# Antibody Fv designs against a Vibrio DUF3319 protein

Target, a DUF3319 domain-containing protein from a Vibrio genomospecies: MPILCSVGRKRESSGSPQAENFNGYALKNDTGEANTWYCFFNGRLIKGSKIAIQKHIEAYIIAKQKAEQQRK

Starting Fv, numbered sequentially along each chain: VH: EVQLLESGGGLVQPGGSLRLSCAASGFTFSKHDMAWVRQAPGKGLEWVSRIDWFNGNTHYADSVKGRFTISRDNSKNTLYLQMNSLRAEDTAVYYCAGLTPPDYYGGLIFLYYYFAHWGQGTLVTVSS VL: DIQMTQSPSSLSASVGDRVTITCRASQSVSSFLAWYQQKPGKAPKLLIYKASSLHTGVPSRFSGSGSGTEFSLTISGLQPDDFATYYCQQSKSNPWTFGQGTKVEIK

The two are predicted to dock like this:
């Protein structure tokens, strides 16, 4: 089968699946679109842009560090 | 007002097949995870299957994996459960369930796995 | 899998009583726990999510508490409408599992 037949038989395949580890959290994007990144974070799924997910994780890490310092 | 209306239950012989449907209204169906939960007569609740709205991924309880297929048609606001190779232990009321609405915060969508919306159920009886 | 164990299996109570149902997880579920009410012949209803948050339209006499492995549902001032079976459910990890149920009956 030529390359065109291969393309014609391909279905629902995301264009460029992406994955990244960020501070121990697995970020994934099944479609390659900018706002379809997702991460399982603290027992729930969060979805959006990679930058928005990263900012959320960073805020959590900072808050956790502050709480640990205050216990000391 | 959210409504979930199941149909397609009935009496079927072991080894048989049945397809359940769930018509949804009152919310943006295409943006909600959907699930099936069943309850055998006189017994507790058992999660059966879930389909994710954001990527279409499917998840199954081990007891039904390989035999049941969850699917959705967003153009019809309908959830489906194809049940094959049915066994007596599959006898139950099958509930269509919608998970809690997402939260939107900081440019993100937060998904939760609590069953906020339930249909009235459809009875599936697997007996000779 | 995370096993959810409820106690008691059933209880008898009078209108006006304070009742408490407990739910234990075989491993930590953090605060990812829900409570449901189910009446005979009816679908379950979500009462409590995130261990202690009241779902919309649920009367304030219902409250949830706990985290980790130990959780409680309390009904303060039991009403005739509250005689039902109650289920806990963990949403921390697949497969999502329910407790066996606690039946609350009229004394």
């Amino acid at each position: 089968m030529p390359i065109l037949c291969s393309v014609g038989r391909k279905r629902e395949s995301s264009g460029s699946p992406q994955a990244e580890n960020f501070n121990g959290y697995a970020l994934k994007n099944d479609t390659g679109e900018a706002n379809t990144w997702y991460c399982f974070f603290n027992g729930r799924l969060i979805k959006g842009s990679k930058i928005a997910i990263q900012k959320h994780i960073e805020a959590y890490i900072i808050a956790k560090q502050k709480a640990e310092q205050q216990r000391k | 007002e959210v409504q979930l209306l199941e149909s397609g239950g009935g009496l079927v012989q072991p080894g048989g097949s049945l397809r359940l449907s769930c018509a949804a209204s009152g919310f943006t169906f295409s943006k909600h995870d959907m699930a099936w939960v069943r309850q055998a007569p006189g017994k507790g609740l058992e999660w059966v299957s879930r389909i994710d709205w954001f990527n279409g991924n499917t998840h199954y309880a081990d007891s039904v994996k390989g035999r049941f297929t969850i699917s959705r048609d967003n153009s019809k606001n309908t959830l489906y459960l194809q049940m094959n190779s049915l066994r007596a232990e599959d006898t139950a009321v099958y509930y269509c369930a919608g998970l809690t609405p997402p939260d939107y915060y900081g440019g993100l969508i937060f998904l939760y796995y609590y069953f906020a919306h339930w249909g009235q159920g459809t009875l599936v009886t697997v007996s000779s | 899998d995370i096993q959810m164990t409820q106690s008691p299996s059933s209880l008898s109570a009078s209108v006006g009583d304070r009742v408490t149902i407990t739910c234990r997880a075989s491993q930590s579920v953090s605060s990812f726990l829900a409570w449901y009410q189910q009446k005979p012949g009816k679908a379950p209803k979500l009462l409590i999510y995130k261990a202690s948050s009241l779902h919309t339209g649920v009367p304030s006499r219902f409250s949830g508490s706990g985290s980790g492995t130990e959780f409680s549902l309390t009904i303060s001032g039991l009403q005739p409408d509250d005689f039902a079976t109650y289920y806990c459910q963990q949403s921390k990890s697949n497969p999502w599992t329910f407790g066996q149920g606690t039946k609350v009956e009229i004394k």

All structures and the effects of all sequence changes were predicted by computer, and none was measured.

## The CDR-H3 loop

The first design carried VH Y104S. The starting Fv had no reliable modelled position on the target, so the tyrosine had no known partner. Set against the start, the variant was predicted to bind more weakly. It could not be placed with confidence either, leaving no contacts to explain the drop, and the start remained the incumbent.

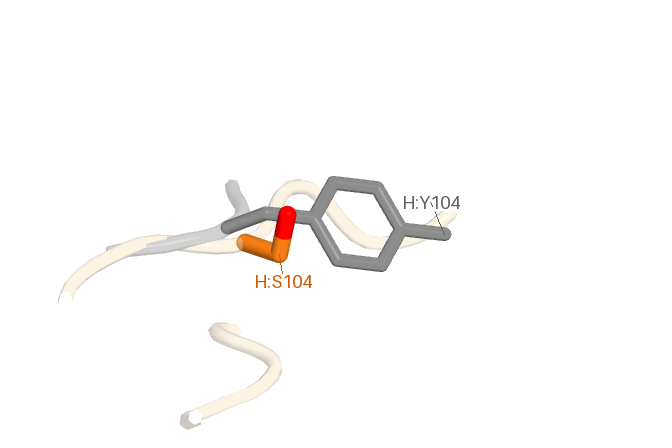
VH Y104S, with no target residue near enough to draw; close-ups show old side chains in gray, new ones in orange and target residues in blue. These views use one predicted model apiece and draw its polar contacts as dashes; the description keeps to bonds found in a majority of the models.

The next design combined VH D52Q in CDR-H2 with VH L111Q/Y112D in CDR-H3, again at positions without assignable contacts. Of the two, incumbent and variant, the variant was by far the better predicted binder, and it became the incumbent. A defined complex now appeared. VH Q111 made a backbone-to-backbone hydrogen bond with target L45, VH D112 formed a salt bridge with target R44, and VH Q52 grazed target L45. Pairing with a target strand beside a complementary charge may have fixed the loop's register, although no single replacement could be credited.

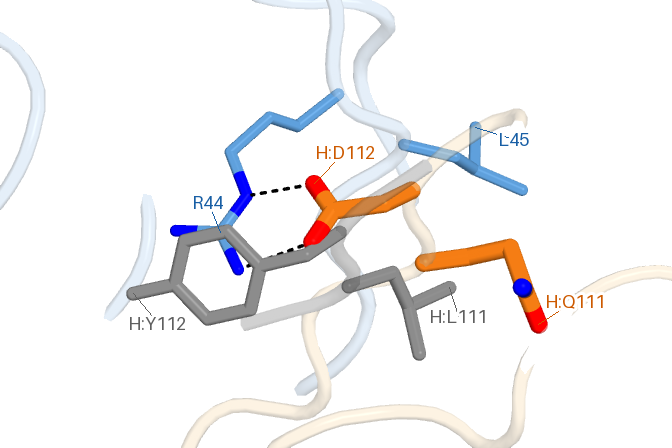
VH L111Q/Y112D with target R44 and L45.

VH G56Y/D103Q/F110Q followed. VH G56 had no steady target contact, VH D103 formed a salt bridge with target R44, and VH F110 lay against target R44, I46 and H56. With these replacements present, the modelled hold on the target loosened sharply. No dependable complex remained, and the design was dropped. Losing a negative charge and an aromatic ring around the same arginine was a plausible cause, though replacing the flexible glycine could also have mattered.

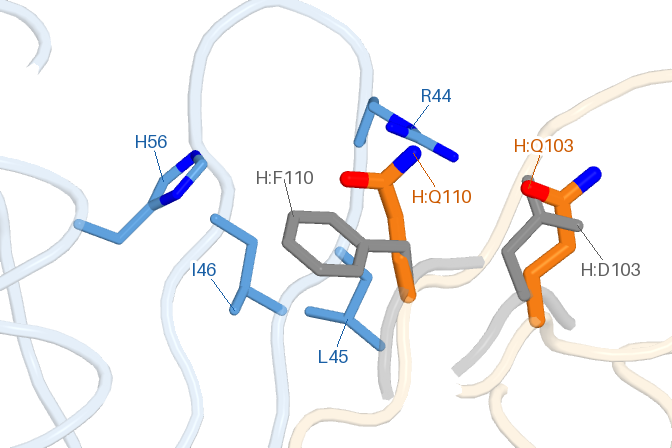
VH D103Q/F110Q laid onto the earlier design's pose, with target R44, L45, I46 and H56.

## CDR-H2 and the surface around target K47

VH W53F replaced a tryptophan that only brushed target K47. In silico, it lowered affinity, so the tryptophan stayed. The new phenylalanine had no steady target contact, while its neighbour VH F54 left target L45 and picked up target T36. The larger ring may have helped to position the loop, contributing more than its own light contact suggested.

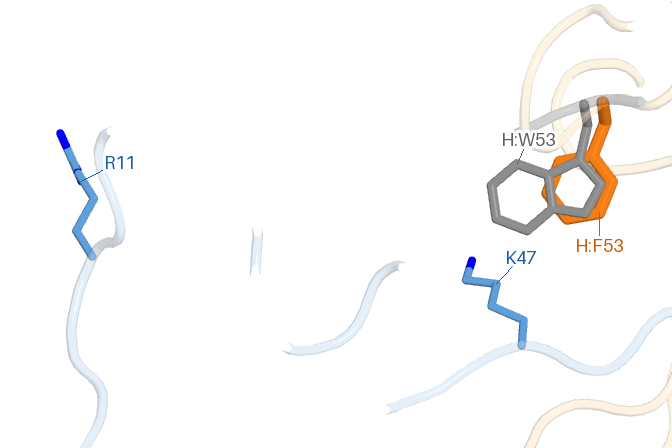
VH W53F with target R11 and K47.

In VH F54N/N57S/Y104S, the outgoing VH F54 had rested on target Y38, L45 and K47, and VH N57 had hydrogen-bonded to target Y38. VH Y104 had no steady partner. This variant's predicted binding was stronger than the incumbent's, and all three replacements were carried forward.

VH N54 hydrogen-bonded to target K47, and VH S57 hydrogen-bonded to target D30 while sitting against target Y38. VH D33 gained a salt bridge to target K47, VH Q52 settled against the same lysine, and VH N55 met target T36. A hydrogen bond from VH N55 to target Y38 was lost, as was contact between VH Y113 and target R44. Exchanging a bulky ring for a small amide probably let polar partners gather around the lysine's charged tip. VH S104 made no steady contact and, given how it had fared on its own, may simply have been a passenger.

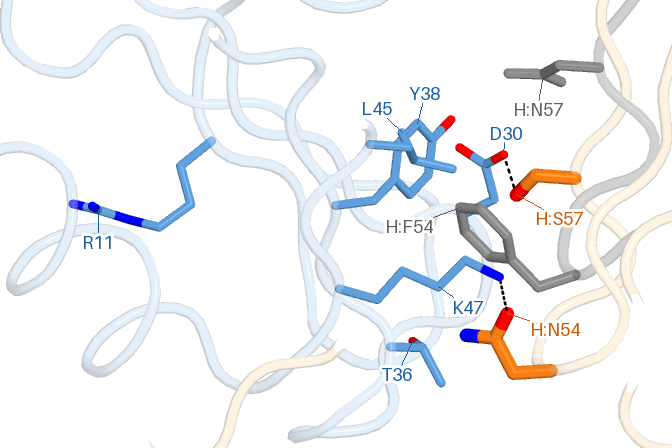
VH F54N/N57S with target R11, D30, T36, Y38, L45 and K47.

## CDR-H3 along the target strand

VH Q111Y altered the residue whose backbone paired with target L45. The replacement severely compromised predicted affinity and was not kept. The tyrosine preserved the backbone bond and added packing on target L45 and K47, but the binder shifted. VH D33 lost its salt bridge to target K47, and VH Q52 came away from target L45 and K47. The ring apparently crowded out the lysine's partners, so its extra local contacts came at the expense of the surrounding network.

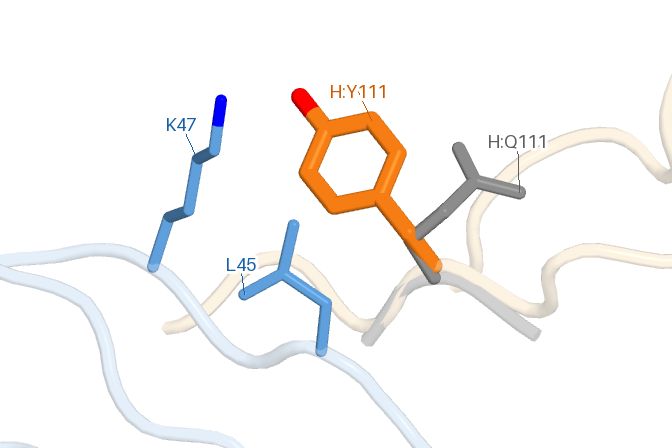
VH Q111Y with target L45 and K47.

Two positions along, VH Y113R replaced a ring that lay on target F40 and L45. Compared with the incumbent, the variant was computed to bind more weakly and was set aside. The arginine still touched target F40 but no longer reached target L45. It seemed to offer nothing in exchange, and its positive charge may have been unwelcome near target R44.

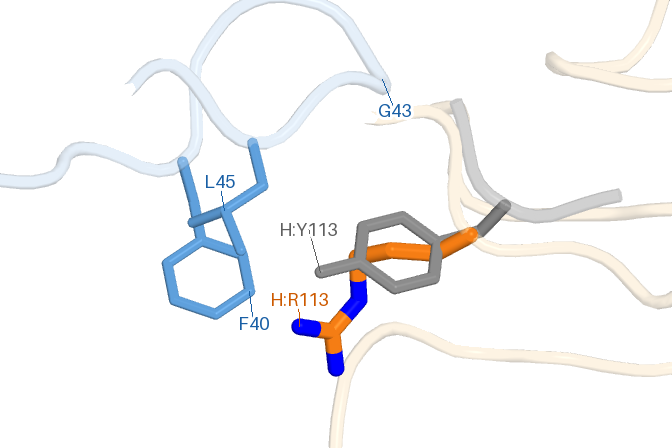
VH Y113R with target F40, G43 and L45.

## CDR-H3 at the target helix, with neighbouring loops

One design joined VH G107S/F110Y with VL N94H. VH G107 had skimmed target K47, G48 and A52, VH F110 had covered target R44, I46 and H56, and VL N94 had just reached target F40. Between this variant and the incumbent, the prediction heavily favored the incumbent, which stayed. The variant had no trustworthy placement. An added side chain at the glycine or a hydroxyl on the packed ring could each have disturbed a close fit, but their effects were not separated from each other or from the VL replacement.

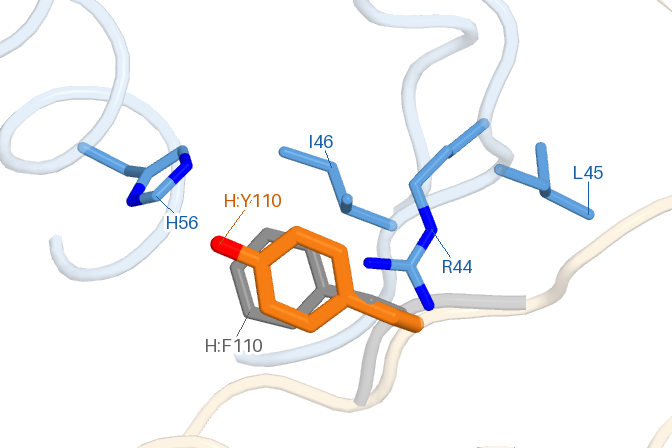
VH F110Y with target R44, L45, I46 and H56.

VH N54T/L108R/I109L changed the hydrogen-bond partner of target K47 at VH 54, along with two CDR-H3 residues. VH L108 had nestled between target strand residue I46 and helix residues A52, I53 and H56, and VH I109 had paired backbones with target K47. Once these replacements were present, the predicted hold became much looser, and they were discarded. With no confident complex to inspect, the likeliest suspect was the charged arginine aimed at a largely nonpolar patch.

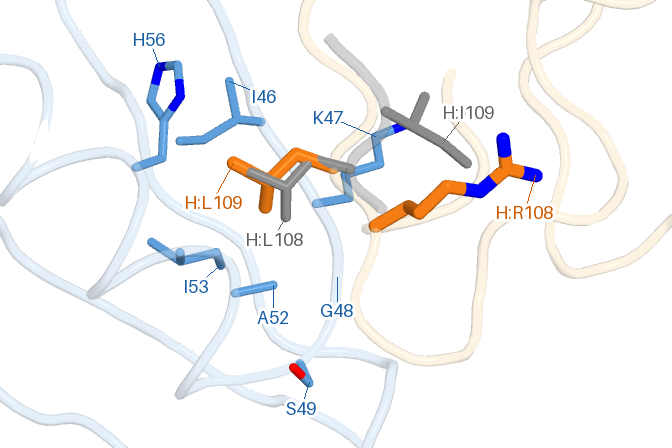
VH L108R/I109L with target I46, K47, G48, S49, A52, I53 and H56.

VH S57R/F110T was paired with VL N94F. The serine had bonded to target D30 and touched target Y38, the phenylalanine had lain over target R44, I46 and H56, and the VL asparagine had grazed target F40. In silico, the combination lowered affinity greatly, and the incumbent stood. The Fv could no longer be placed reliably. Arginine might in principle have paired with target D30, but it was much longer than serine, and threonine could hardly have covered the area of the lost ring.

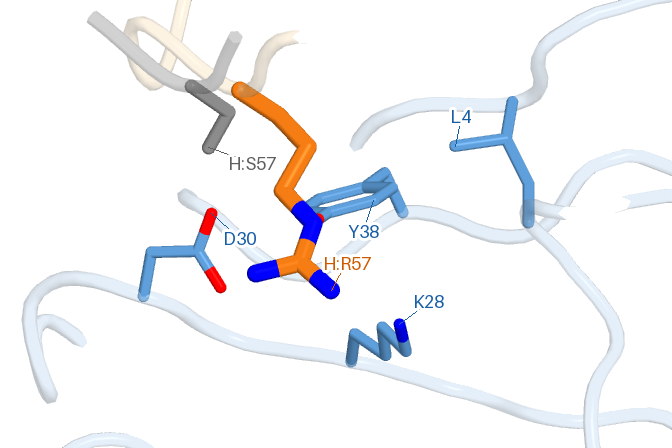
VH S57R laid onto the earlier design's pose, with target L4, K28, D30 and Y38.

## CDR-H3 near the target turn

VH Y113N revisited the tyrosine resting on target F40 and L45. Binding of this variant was predicted to be stronger than that of the incumbent, which it replaced. The asparagine gave up the ring's packing and hydrogen-bonded to the backbone of target G43. VH Q52 gained contact with target Y38, VH H59 with target F40, and VH Q111 with target L45. VL F32 left target R44, and VL K50 no longer sat close to that like charge.

A short, neutral amide seemed to suit this turn better than either tyrosine or arginine. It could reach the backbone while leaving room for other residues to close in.

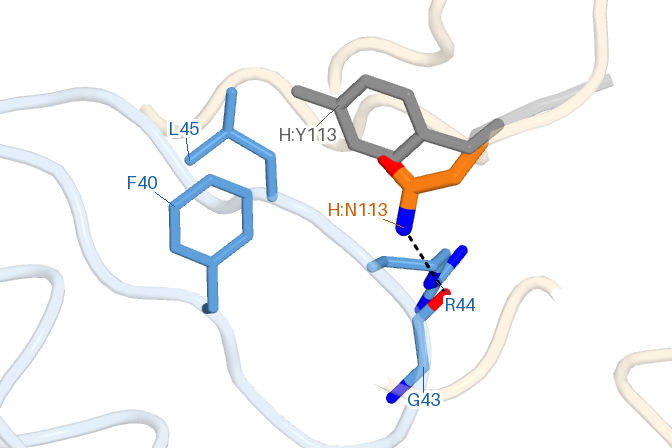
VH Y113N with target F40, G43, R44 and L45.

## Side-chain size and polarity across the VH loops

Next came VH S57V/L108Q/I109F. VH S57 had contacted target D30 and Y38, VH L108 had occupied the patch of target I46, A52, I53 and H56, and VH I109 had both paired with and leaned on target K47. The replacements badly compromised predicted affinity and were not retained. No credible pose emerged. Valine could not supply the serine's side-chain hydrogen bond, glutamine brought polarity to a nonpolar site, and phenylalanine added bulk beside the lysine. Any of these might have contributed.

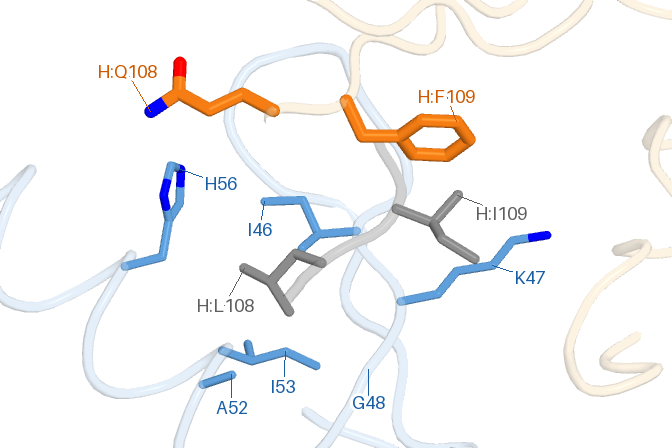
VH L108Q/I109F laid onto the earlier design's pose, with target I46, K47, G48, A52, I53 and H56.

VH L108V/F110G/D112F changed the leucine and phenylalanine that shared target I46 and H56, plus the aspartate, which by then lay against target R44. Relative to the incumbent, the variant was expected to bind far more weakly, and it was dropped. Its position on the target was unresolved. Valine and glycine probably left the hydrophobic patch underfilled, while the design also removed a negative charge beside the arginine.

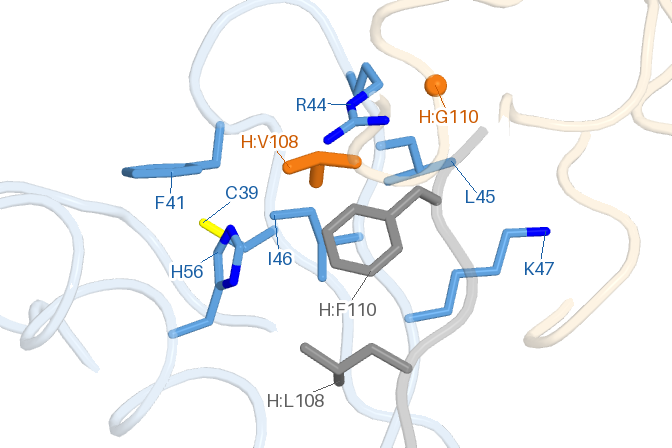
VH L108V/F110G laid onto the earlier design's pose, with target C39, F41, R44, L45, I46, K47 and H56.

VH D33G/Q52N/F110Y spanned all three VH loops. VH D33 had formed the salt bridge to target K47, VH Q52 had lain across target Y38, L45 and K47, and VH F110 had covered target R44, I46 and H56. Of the two designs, the incumbent was much the better modelled binder and was kept. The variant lacked a dependable pose. Removing one partner of the lysine and shortening another could have accounted for this, so the tyrosine's own effect remained unknown.

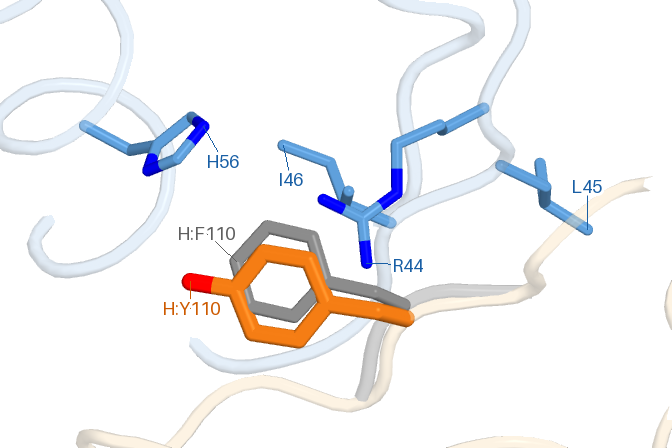
VH F110Y with target R44, L45, I46 and H56.

In VH S57W/H59V/Q111V, the serine had contacted target D30 and Y38, the histidine had rested on target Y38 and F40, and the glutamine had paired with and packed against target L45. With all three replaced, the computed hold loosened considerably, and the incumbent stayed.

VH W57 spread over target Y38, F40 and L45 but made no bond to target D30. VH V59 had no steady contact, and VH N55 lost its hydrogen bond and packing with target T36. VH V111 kept the backbone bond, with its side chain now on target K47. The added hydrophobic surface apparently did not repay the lost polar contacts and histidine packing.

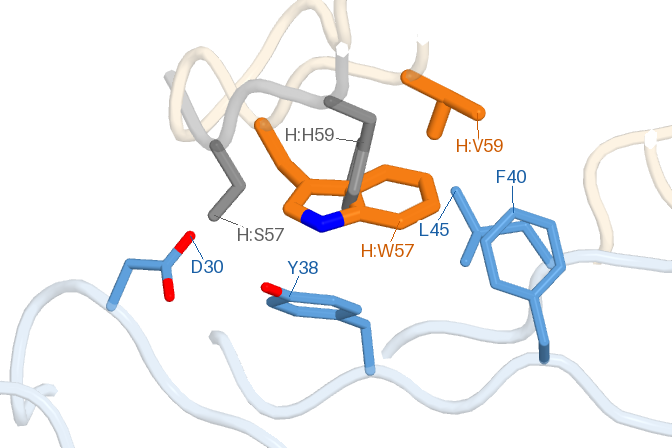
VH S57W/H59V with target D30, Y38, F40 and L45.

VH R50S/F110Q/Q111R replaced an arginine that lightly touched target F40 and L45, the ring over target R44, I46 and H56, and the glutamine paired with target L45. In silico, affinity fell steeply, and the design was not adopted. No reliable complex was obtained. Likely liabilities were the missing ring and a new positive charge along a strand that already carried target R44 and K47.

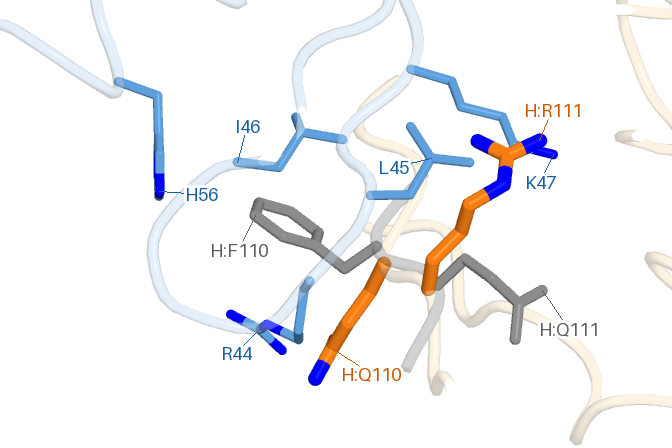
VH F110Q/Q111R laid onto the earlier design's pose, with target R44, L45, I46, K47 and H56.

## The complex and the target's preferences

The best design overall carried VH D52Q/F54N/N57S/Y104S/L111Q/Y112D/Y113N with an unchanged VL. It had a confidently modelled interface and was predicted to bind far better than the start.

Its sequence: VH: EVQLLESGGGLVQPGGSLRLSCAASGFTFSKHDMAWVRQAPGKGLEWVSRIQWNNGSTHYADSVKGRFTISRDNSKNTLYLQMNSLRAEDTAVYYCAGLTPPDSYGGLIFQDNYFAHWGQGTLVTVSS VL: DIQMTQSPSSLSASVGDRVTITCRASQSVSSFLAWYQQKPGKAPKLLIYKASSLHTGVPSRFSGSGSGTEFSLTISGLQPDDFATYYCQQSKSNPWTFGQGTKVEIK

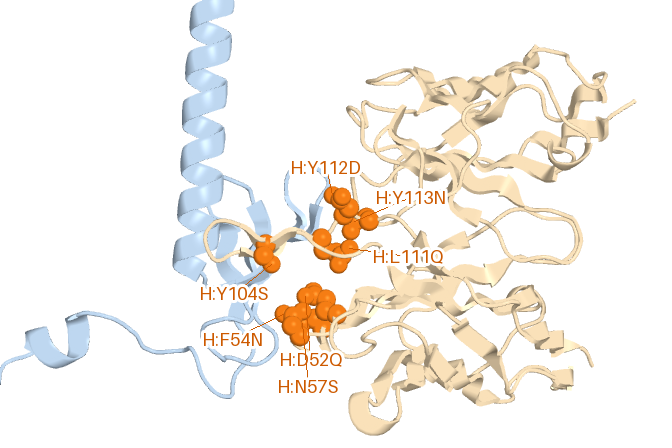
The whole final complex, with the target in pale blue, the binder in pale orange and side chains that differ from the start as orange spheres.

The predictions favored a CDR-H3 that ran along the target strand, with the backbones of VH I109 and Q111 bonded to target K47 and L45. VH L108 and F110 supplied hydrophobic cover where that strand met the helix, around target I46 and H56. Every design that changed either fared far worse, though always with other replacements present.

Around the basic residues, the models preferred acidic or neutral polar partners: VH D33, Q52 and N54 at target K47, and VH D112 at target R44. Small hydrogen-bonding side chains suited the edges, with VH N55 at target T36, VH S57 at target D30 and VH N113 at target G43. VH H59 and VL W96 provided rings against target F40, and VL F32 lay against target N42 and G43.

The clearest things to avoid, each modelled alone, were a bulky tyrosine at VH 111, an arginine at VH 113 and shrinking VH W53 to phenylalanine. The combined designs also suggested caution about thinning the hydrophobic pair, adding positive charge near the strand, or trading small polar contacts for bulk.